The starting design is a nanobody with no reliably predicted position on its target, a DUF2262 domain-containing protein from Bacillota. Every structure and every effect on binding described here comes from computation rather than experiment.

Target sequence: MLEIKDFIRNDEETDDRYICFNVNKCVKIFNKSIEDIEELRINIKNETLLENIISLINSYLKWLNQCEAVLKTYYEGELGEKVYDEWFNDIEVYSTDITFNSSQDYGATIYCGDQVIRDHILEVDFNQMNFEAIRLNG

Starting nanobody: EVQLVESGGGVVQPGRSLRLSCAASGFRFYIYSMHWVRQAPGKGLEWIGNIALAGGTNYNPSLKSLVTISRDDSTNTLYLQMNSLRAEDTAIYYCARARFGRPILNYWGKGTLVTVSS

Backbone model:
Amino acid sequence: MLEIKDFIRNDEETDDRYICFNVNKCVKIFNKSIEDIEELRINIKNETLLENIISLINSYLKWLNQCEAVLKTYYEGELGEKVYDEWFNDIEVYSTDITFNSSQDYGATIYCGDQVIRDHILEVDFNQMNFEAIRLNG
Amino acid sequence: EVQLVESGGGVVQPGRSLRLSCAASGFRFYIYSMHWVRQAPGKGLEWIGNIALAGGTNYNPSLKSLVTISRDDSTNTLYLQMNSLRAEDTAIYYCARARFGRPILNYWGKGTLVTVSS
Repeated sequence: MLEIKDFIRNDEETDDRYICFNVNKCVKIFNKSIEDIEELRINIKNETLLENIISLINSYLKWLNQCEAVLKTYYEGELGEKVYDEWFNDIEVYSTDITFNSSQDYGATIYCGDQVIRDHILEVDFNQMNFEAIRLNG
Repeated sequence: EVQLVESGGGVVQPGRSLRLSCAASGFRFYIYSMHWVRQAPGKGLEWIGNIALAGGTNYNPSLKSLVTISRDDSTNTLYLQMNSLRAEDTAIYYCARARFGRPILNYWGKGTLVTVSS
């Protein structure tokens, strides 16, 4: 569970609608540990206090580590590729952007690679706790 | 810690070619967009181009016919090939890493000086 003290303000982001945070604690995305603090960005609308939304942030991070079945279903449906049993375990997470506009308007984009479509970055979008899109970038 | 070390600069005659190298360490090189930027004496920074994951390149249109950017992910090395060098190509050449998924260059090498002189 993240606490307020674990959030480090990232002043390199230039979108003035948000305060961007990195996290100075071990965090997993798609059940993979973050290797560099810059690889997880949590963007919170300027008017939102971190203390008021931290419970939702923790719940969302938990959900992002429990979404294998959803991701597999949409990957195969959207990209027309079949996956193997260890596919989710073989995903490499490169970067994650999570954005909270409010407790009712939030989502994530996870940038990752897999062993099936090796020449592209997979950009996986979630709208709240629902799959939204998967795009190929490369 | 992220380190970028340029090499291959020096004095070169007009009309010749030169290849610069940038040795990268301290991060997963292959997933980042890598950039070359130069600064001529008394001038501002001039973006040369980038190379992304999977090798896609973009170039400053004014330099596109003169430069080629490549990478070797097995040795964590970025390259800049420059051809038909002119005196106006005299500059400090920097290797830079973009933040993942952003056009923000947040790590820079110290640069290597290229002087094009007869």

Residues are numbered sequentially along each chain, not by an antibody scheme. Each design adds one nanobody mutation to the baseline, the highest-ranked design so far.

## Design 1: F100Y

F100, in the nanobody's CDR3 loop, has no assignable contacts. What happens when F100Y adds a hydroxyl to its ring?

The design ranks lower, so the start remains the baseline. The nanobody's placement is still uncertain, leaving no contacts to explain the drop.

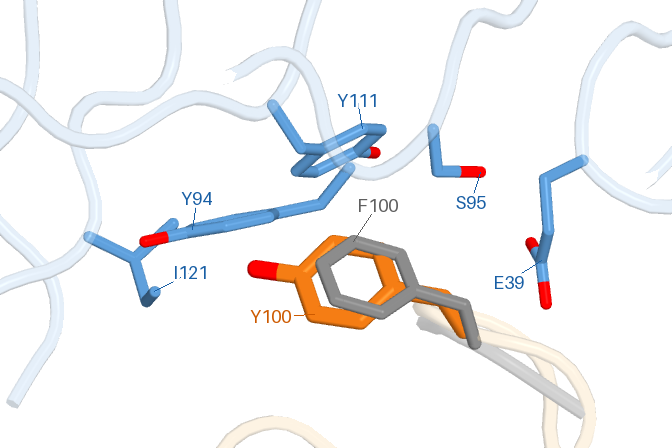
F100Y is shown with the old side chain in gray, the new one in orange, and target E39, Y94, S95 and Y111 in blue. Dashes in these pictures mark polar contacts in a single prediction; only those that persist from model to model count as bonds in the text.

## Design 2: F100I

How does the design fare when F100I replaces the same ring with a branched aliphatic side chain?

It ranks higher and becomes the baseline. The nanobody now has a defined position, with I100 against target E39, Y94, S95 and Y111 and its backbone hydrogen-bonded to target R41. This surface probably accommodates a compact hydrophobic group better than either ring.

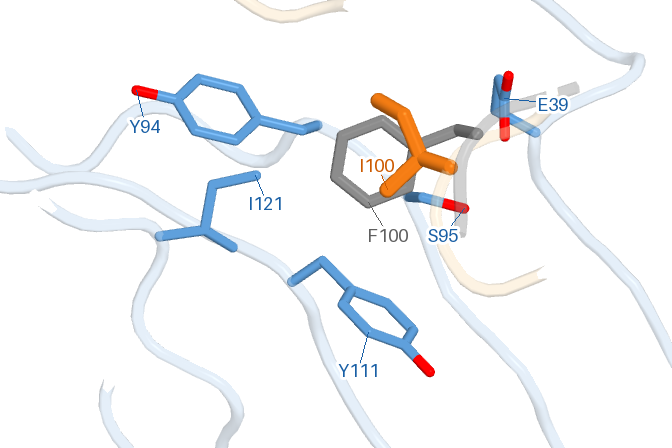
F100I is shown with target E39, Y94, S95 and Y111.

## Design 3: I100K

I100 rests against target E39, Y94, S95 and Y111. What does I100K do by placing a positive charge there?

The design ranks far lower, and isoleucine stays. No dependable arrangement is predicted. Despite the nearby glutamate, a flexible, charged lysine seems a poor substitute for nonpolar packing against the tyrosines.

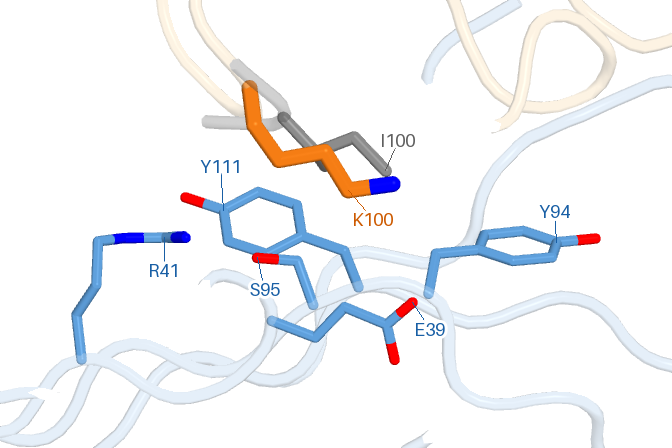
I100K is shown with target E39, R41, Y94 and Y111.

## Design 4: R102Y

In CDR3, R102 forms salt bridges with target E13 and D97 and lies against target R41 despite their like charges. How does the neutral ring of R102Y compare?

It ranks lower and is set aside. Y102 only grazes target D97 and Y111, and the nanobody shifts, gaining contacts elsewhere while its Y32 loses hold of target D36 and E39. The arginine's salt bridges apparently outweigh any repulsion.

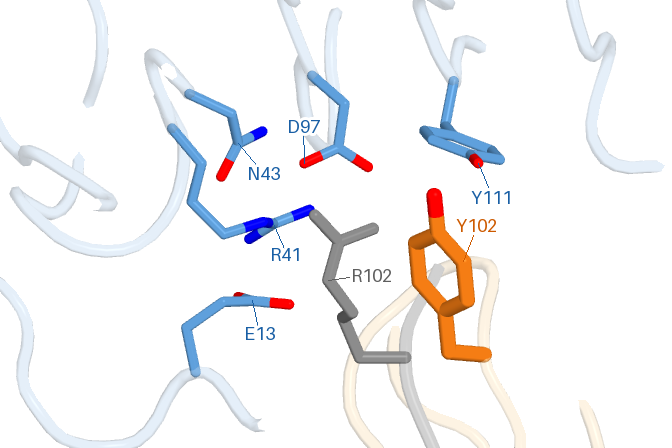
R102Y is shown with target E13, R41, D97 and Y111.

## Design 5: Y30R

Y30, in CDR1, hydrogen-bonds to target E92. What follows from Y30R?

The design ranks higher, and Y30R joins F100I in the baseline. R30 itself only brushes target Y94 and R118. Elsewhere, nanobody L53, R99 and N106 gain contacts with target H120, E39 and E12, respectively, while nanobody R28 loses target E35 and I100 loses target Y94. The benefit may come from this resettling more than from the new side chain's own contacts.

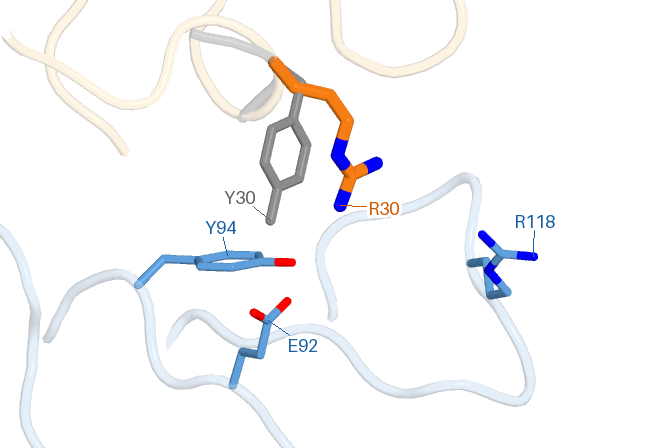
Y30R is shown with target E92, Y94 and R118.

## Design 6: I31L

I31 of CDR1 packs against target Y94. Does moving its branch point with I31L matter?

The design ranks far lower, so I31 is kept. Leucine still meets target Y94 and also reaches I121, but nanobody Y32 loses contacts with target D36 and E39, and nanobody L53 leaves target D119. The altered shape may unsettle its neighbours by more than the new contacts repay.

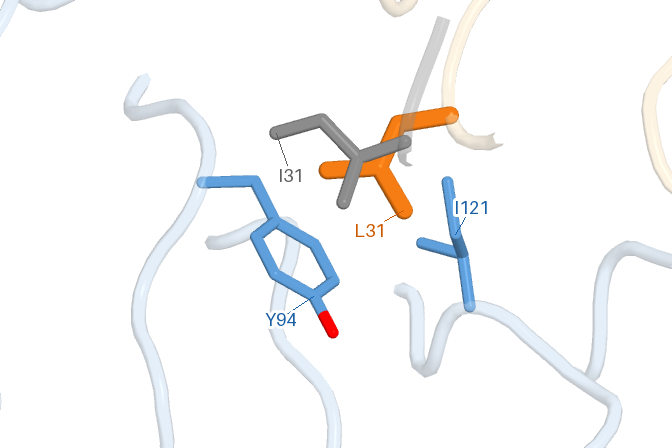
I31L is shown with target Y94 and I121.

## Design 7: R99H

R99, in CDR3, forms salt bridges with target E12, E38 and E39 and packs against target E38, E39 and R41. What is the effect of R99H?

Histidine ranks far lower and is not kept. It hydrogen-bonds to target E12 and touches E38, without the salt bridges or the packing against E39 and R41. A short, mostly neutral ring probably fits this acidic patch less well.

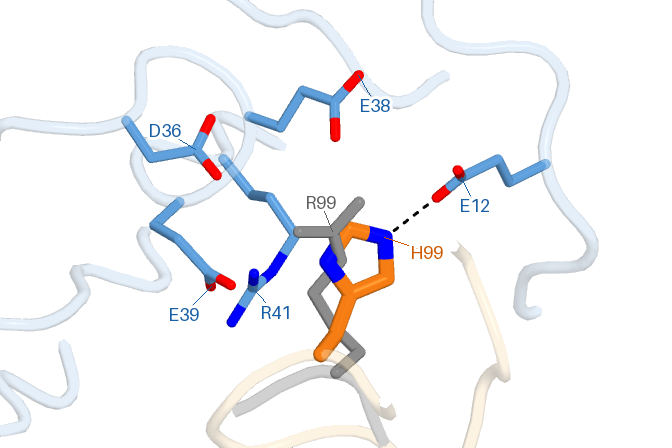
R99H is shown with target E12, E38, E39 and R41.

## Design 8: R99N

With R99 still bridging target E12, E38 and E39, how does the small amide of R99N fare?

It ranks about level, and the baseline is unchanged. N99 hydrogen-bonds to target E13 and stays packed against target E39. Positive charge thus appears dispensable here, perhaps because asparagine keeps that packing and avoids repelling target R41.

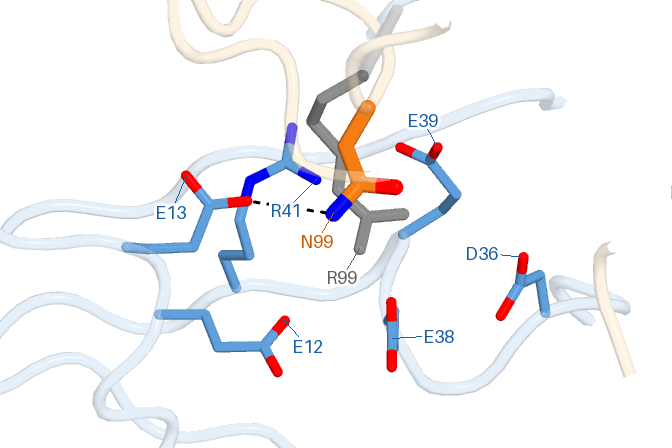
R99N is shown with target E12, E13, E38 and E39.

## Design 9: I100V

In the current baseline, I100 touches target E39, S95 and Y111. What happens when I100V shortens it by one carbon?

The design ranks far lower, leaving isoleucine in place. Valine keeps the backbone hydrogen bond to target R41 and the contacts with S95 and Y111, but neither it nor nanobody R99 packs against target E39. The extra carbon likely helps seat this stretch of CDR3.

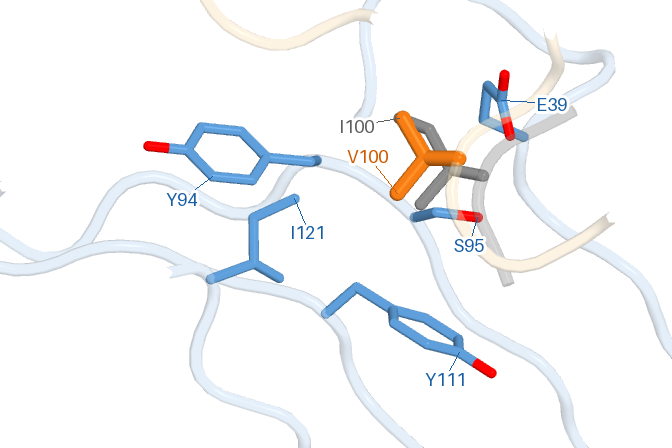
I100V is shown with target E39, S95 and Y111.

## Design 10: R99S

R99S puts a short hydroxyl side chain where arginine reaches target E12, E38 and E39. Where does it rank?

It ranks lower, and R99 remains. Serine hydrogen-bonds to target R41 but engages none of those glutamates. It may be too small to supply the packing against target E39 that arginine and asparagine share.

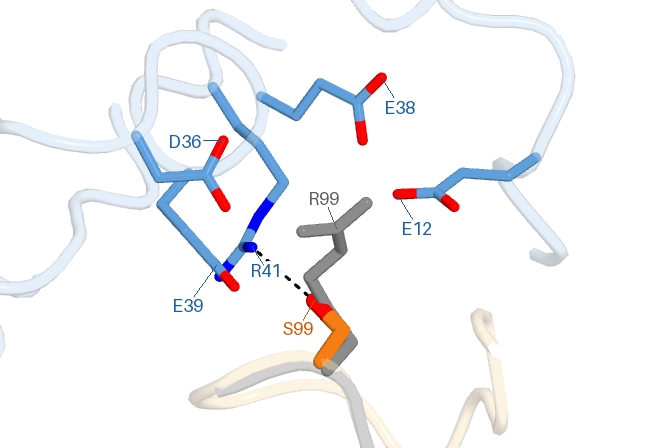
R99S is shown with target E12, E38, E39 and R41.

## Design 11: L53I

L53, in CDR2, sits against target loop residues D119 and H120. What does L53I change?

The ranking is essentially the same, and leucine is retained. I53 keeps target H120 and trades D119 for G138, suggesting that this spot accepts either hydrophobic shape.

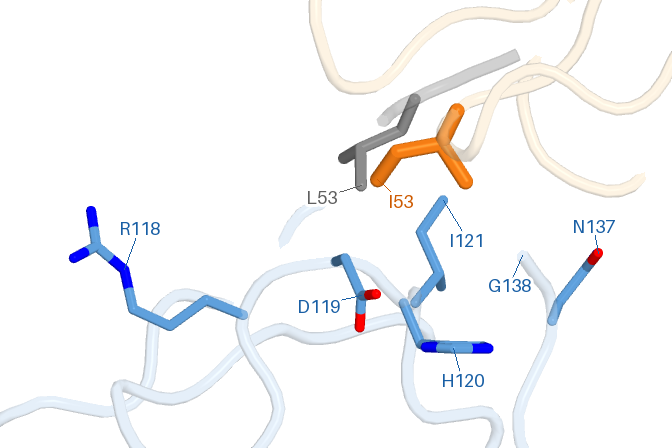
L53I is shown with target D119, H120 and G138.

## Design 12: R97N

R97 of CDR3 forms a salt bridge with target D36. How does the design respond to R97N?

It ranks far lower, so R97 stays. The nanobody can no longer be placed reliably. Asparagine lacks both the reach and the charge for that salt bridge, which may be anchoring the loop.

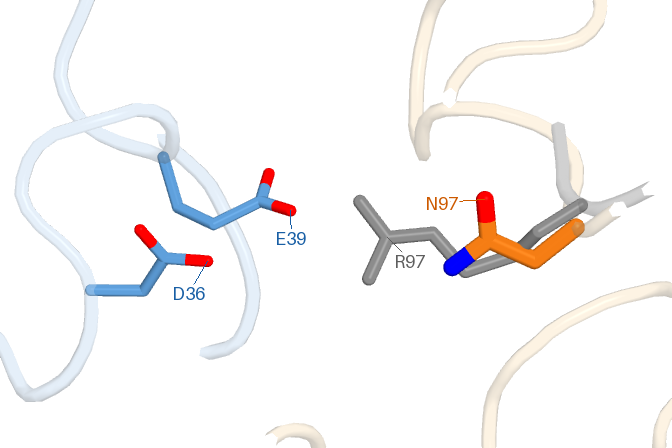
R97N is shown with target D36 and E39.

## Design 13: A54G

A54, in CDR2, packs against target D119. What comes of removing its methyl group with A54G?

The design ranks higher, and A54G enters the baseline beside F100I and Y30R. G54 makes only faint contact with target D119, and nanobody N106 loses its hydrogen bond to target E12. These contacts do not explain the gain, though glycine's backbone freedom might contribute.

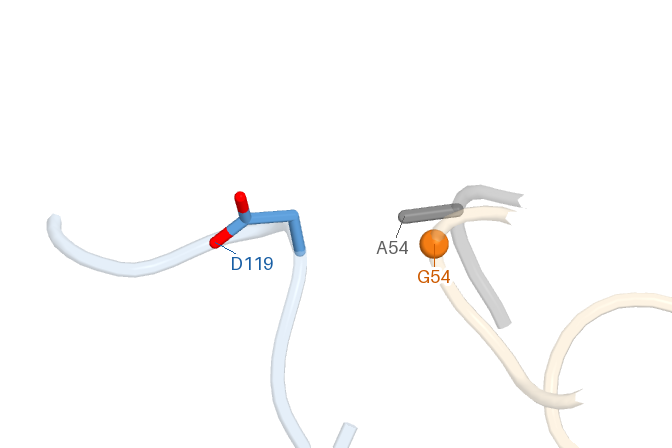
A54G is shown with target D119.

## Design 14: R99Y

R99 retains its salt bridges to target E12, E38 and E39 in this baseline. What does the large aromatic side chain of R99Y do?

Tyrosine ranks far lower and is dropped. Like histidine, it hydrogen-bonds to target E12 and lies against E38 while losing E39. Rings seem ill suited to this position, where the better-ranked residues both pack against target E39.

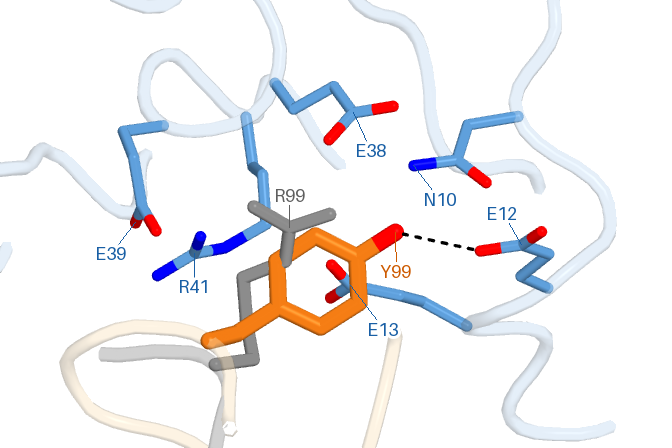
R99Y is shown with target E12, E38, E39 and R41.

## Design 15: G101R

G101, in CDR3, lightly touches target R41, D97 and Y111. What happens when G101R adds a long, charged side chain?

The design ranks far lower, and glycine stays. R101 packs against target Y111 and forms a salt bridge with target E123, but nanobody Y32 loses target E39 and nanobody R99 stops packing against target R41. The added bulk, or lost flexibility, probably disturbs more valuable contacts.

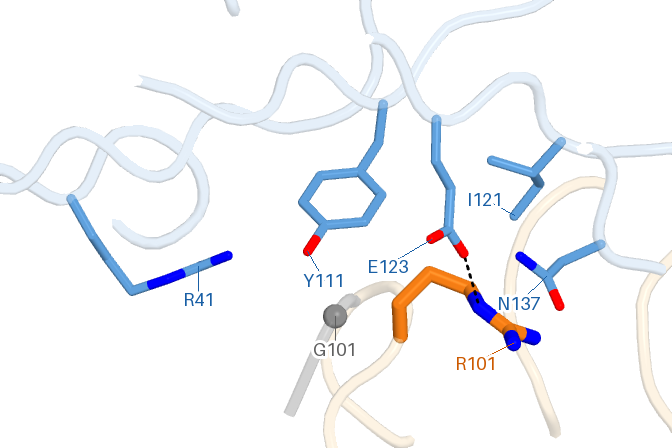
G101R is shown with target R41, Y111, E123 and N137.

## What the predictions favor

The best overall is design 13, carrying Y30R, A54G and F100I. It ranks far higher than the start, and its interface is predicted with moderate confidence.

Final nanobody: EVQLVESGGGVVQPGRSLRLSCAASGFRFRIYSMHWVRQAPGKGLEWIGNIALGGGTNYNPSLKSLVTISRDDSTNTLYLQMNSLRAEDTAIYYCARARIGRPILNYWGKGTLVTVSS

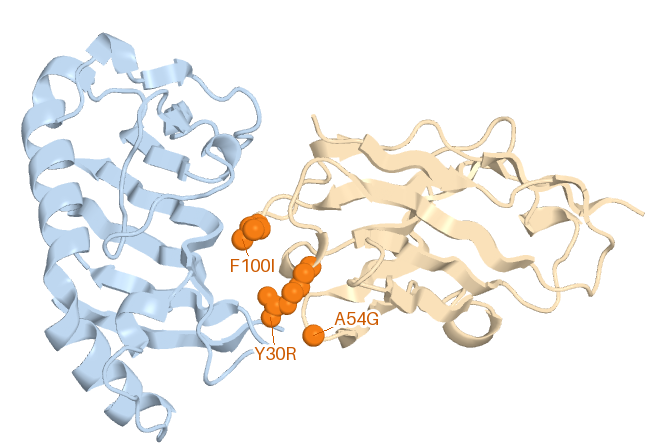
The final complex is shown with the target in pale blue, the nanobody in pale orange, and side chains that differ from the start as orange spheres.

The predictions favor a CDR3 that pairs with the target's acidic residues around a closely fitted hydrophobic contact. Nanobody R97 forms salt bridges with target D36 and E39, and R102 with target E13 and D97. Position 100 prefers isoleucine, packed against target E39, S95 and Y111. Position 99 suits arginine or asparagine, both of which lie against target E39, and position 101 does better as glycine than as arginine.

In CDR1, the favored arrangement has R30 hydrogen-bonded to the backbone of target R118, I31 against target Y94, and Y32 hydrogen-bonded to target D36 and E39. CDR2 takes leucine or isoleucine at 53, beside target H120, and glycine at 54.

The predictions disfavor replacing R97 with asparagine or R102 with tyrosine, rings or serine at 99, and aromatic, lysine or valine side chains at 100. They also caution against I31L and G101R, which add contacts of their own while loosening those around target E39.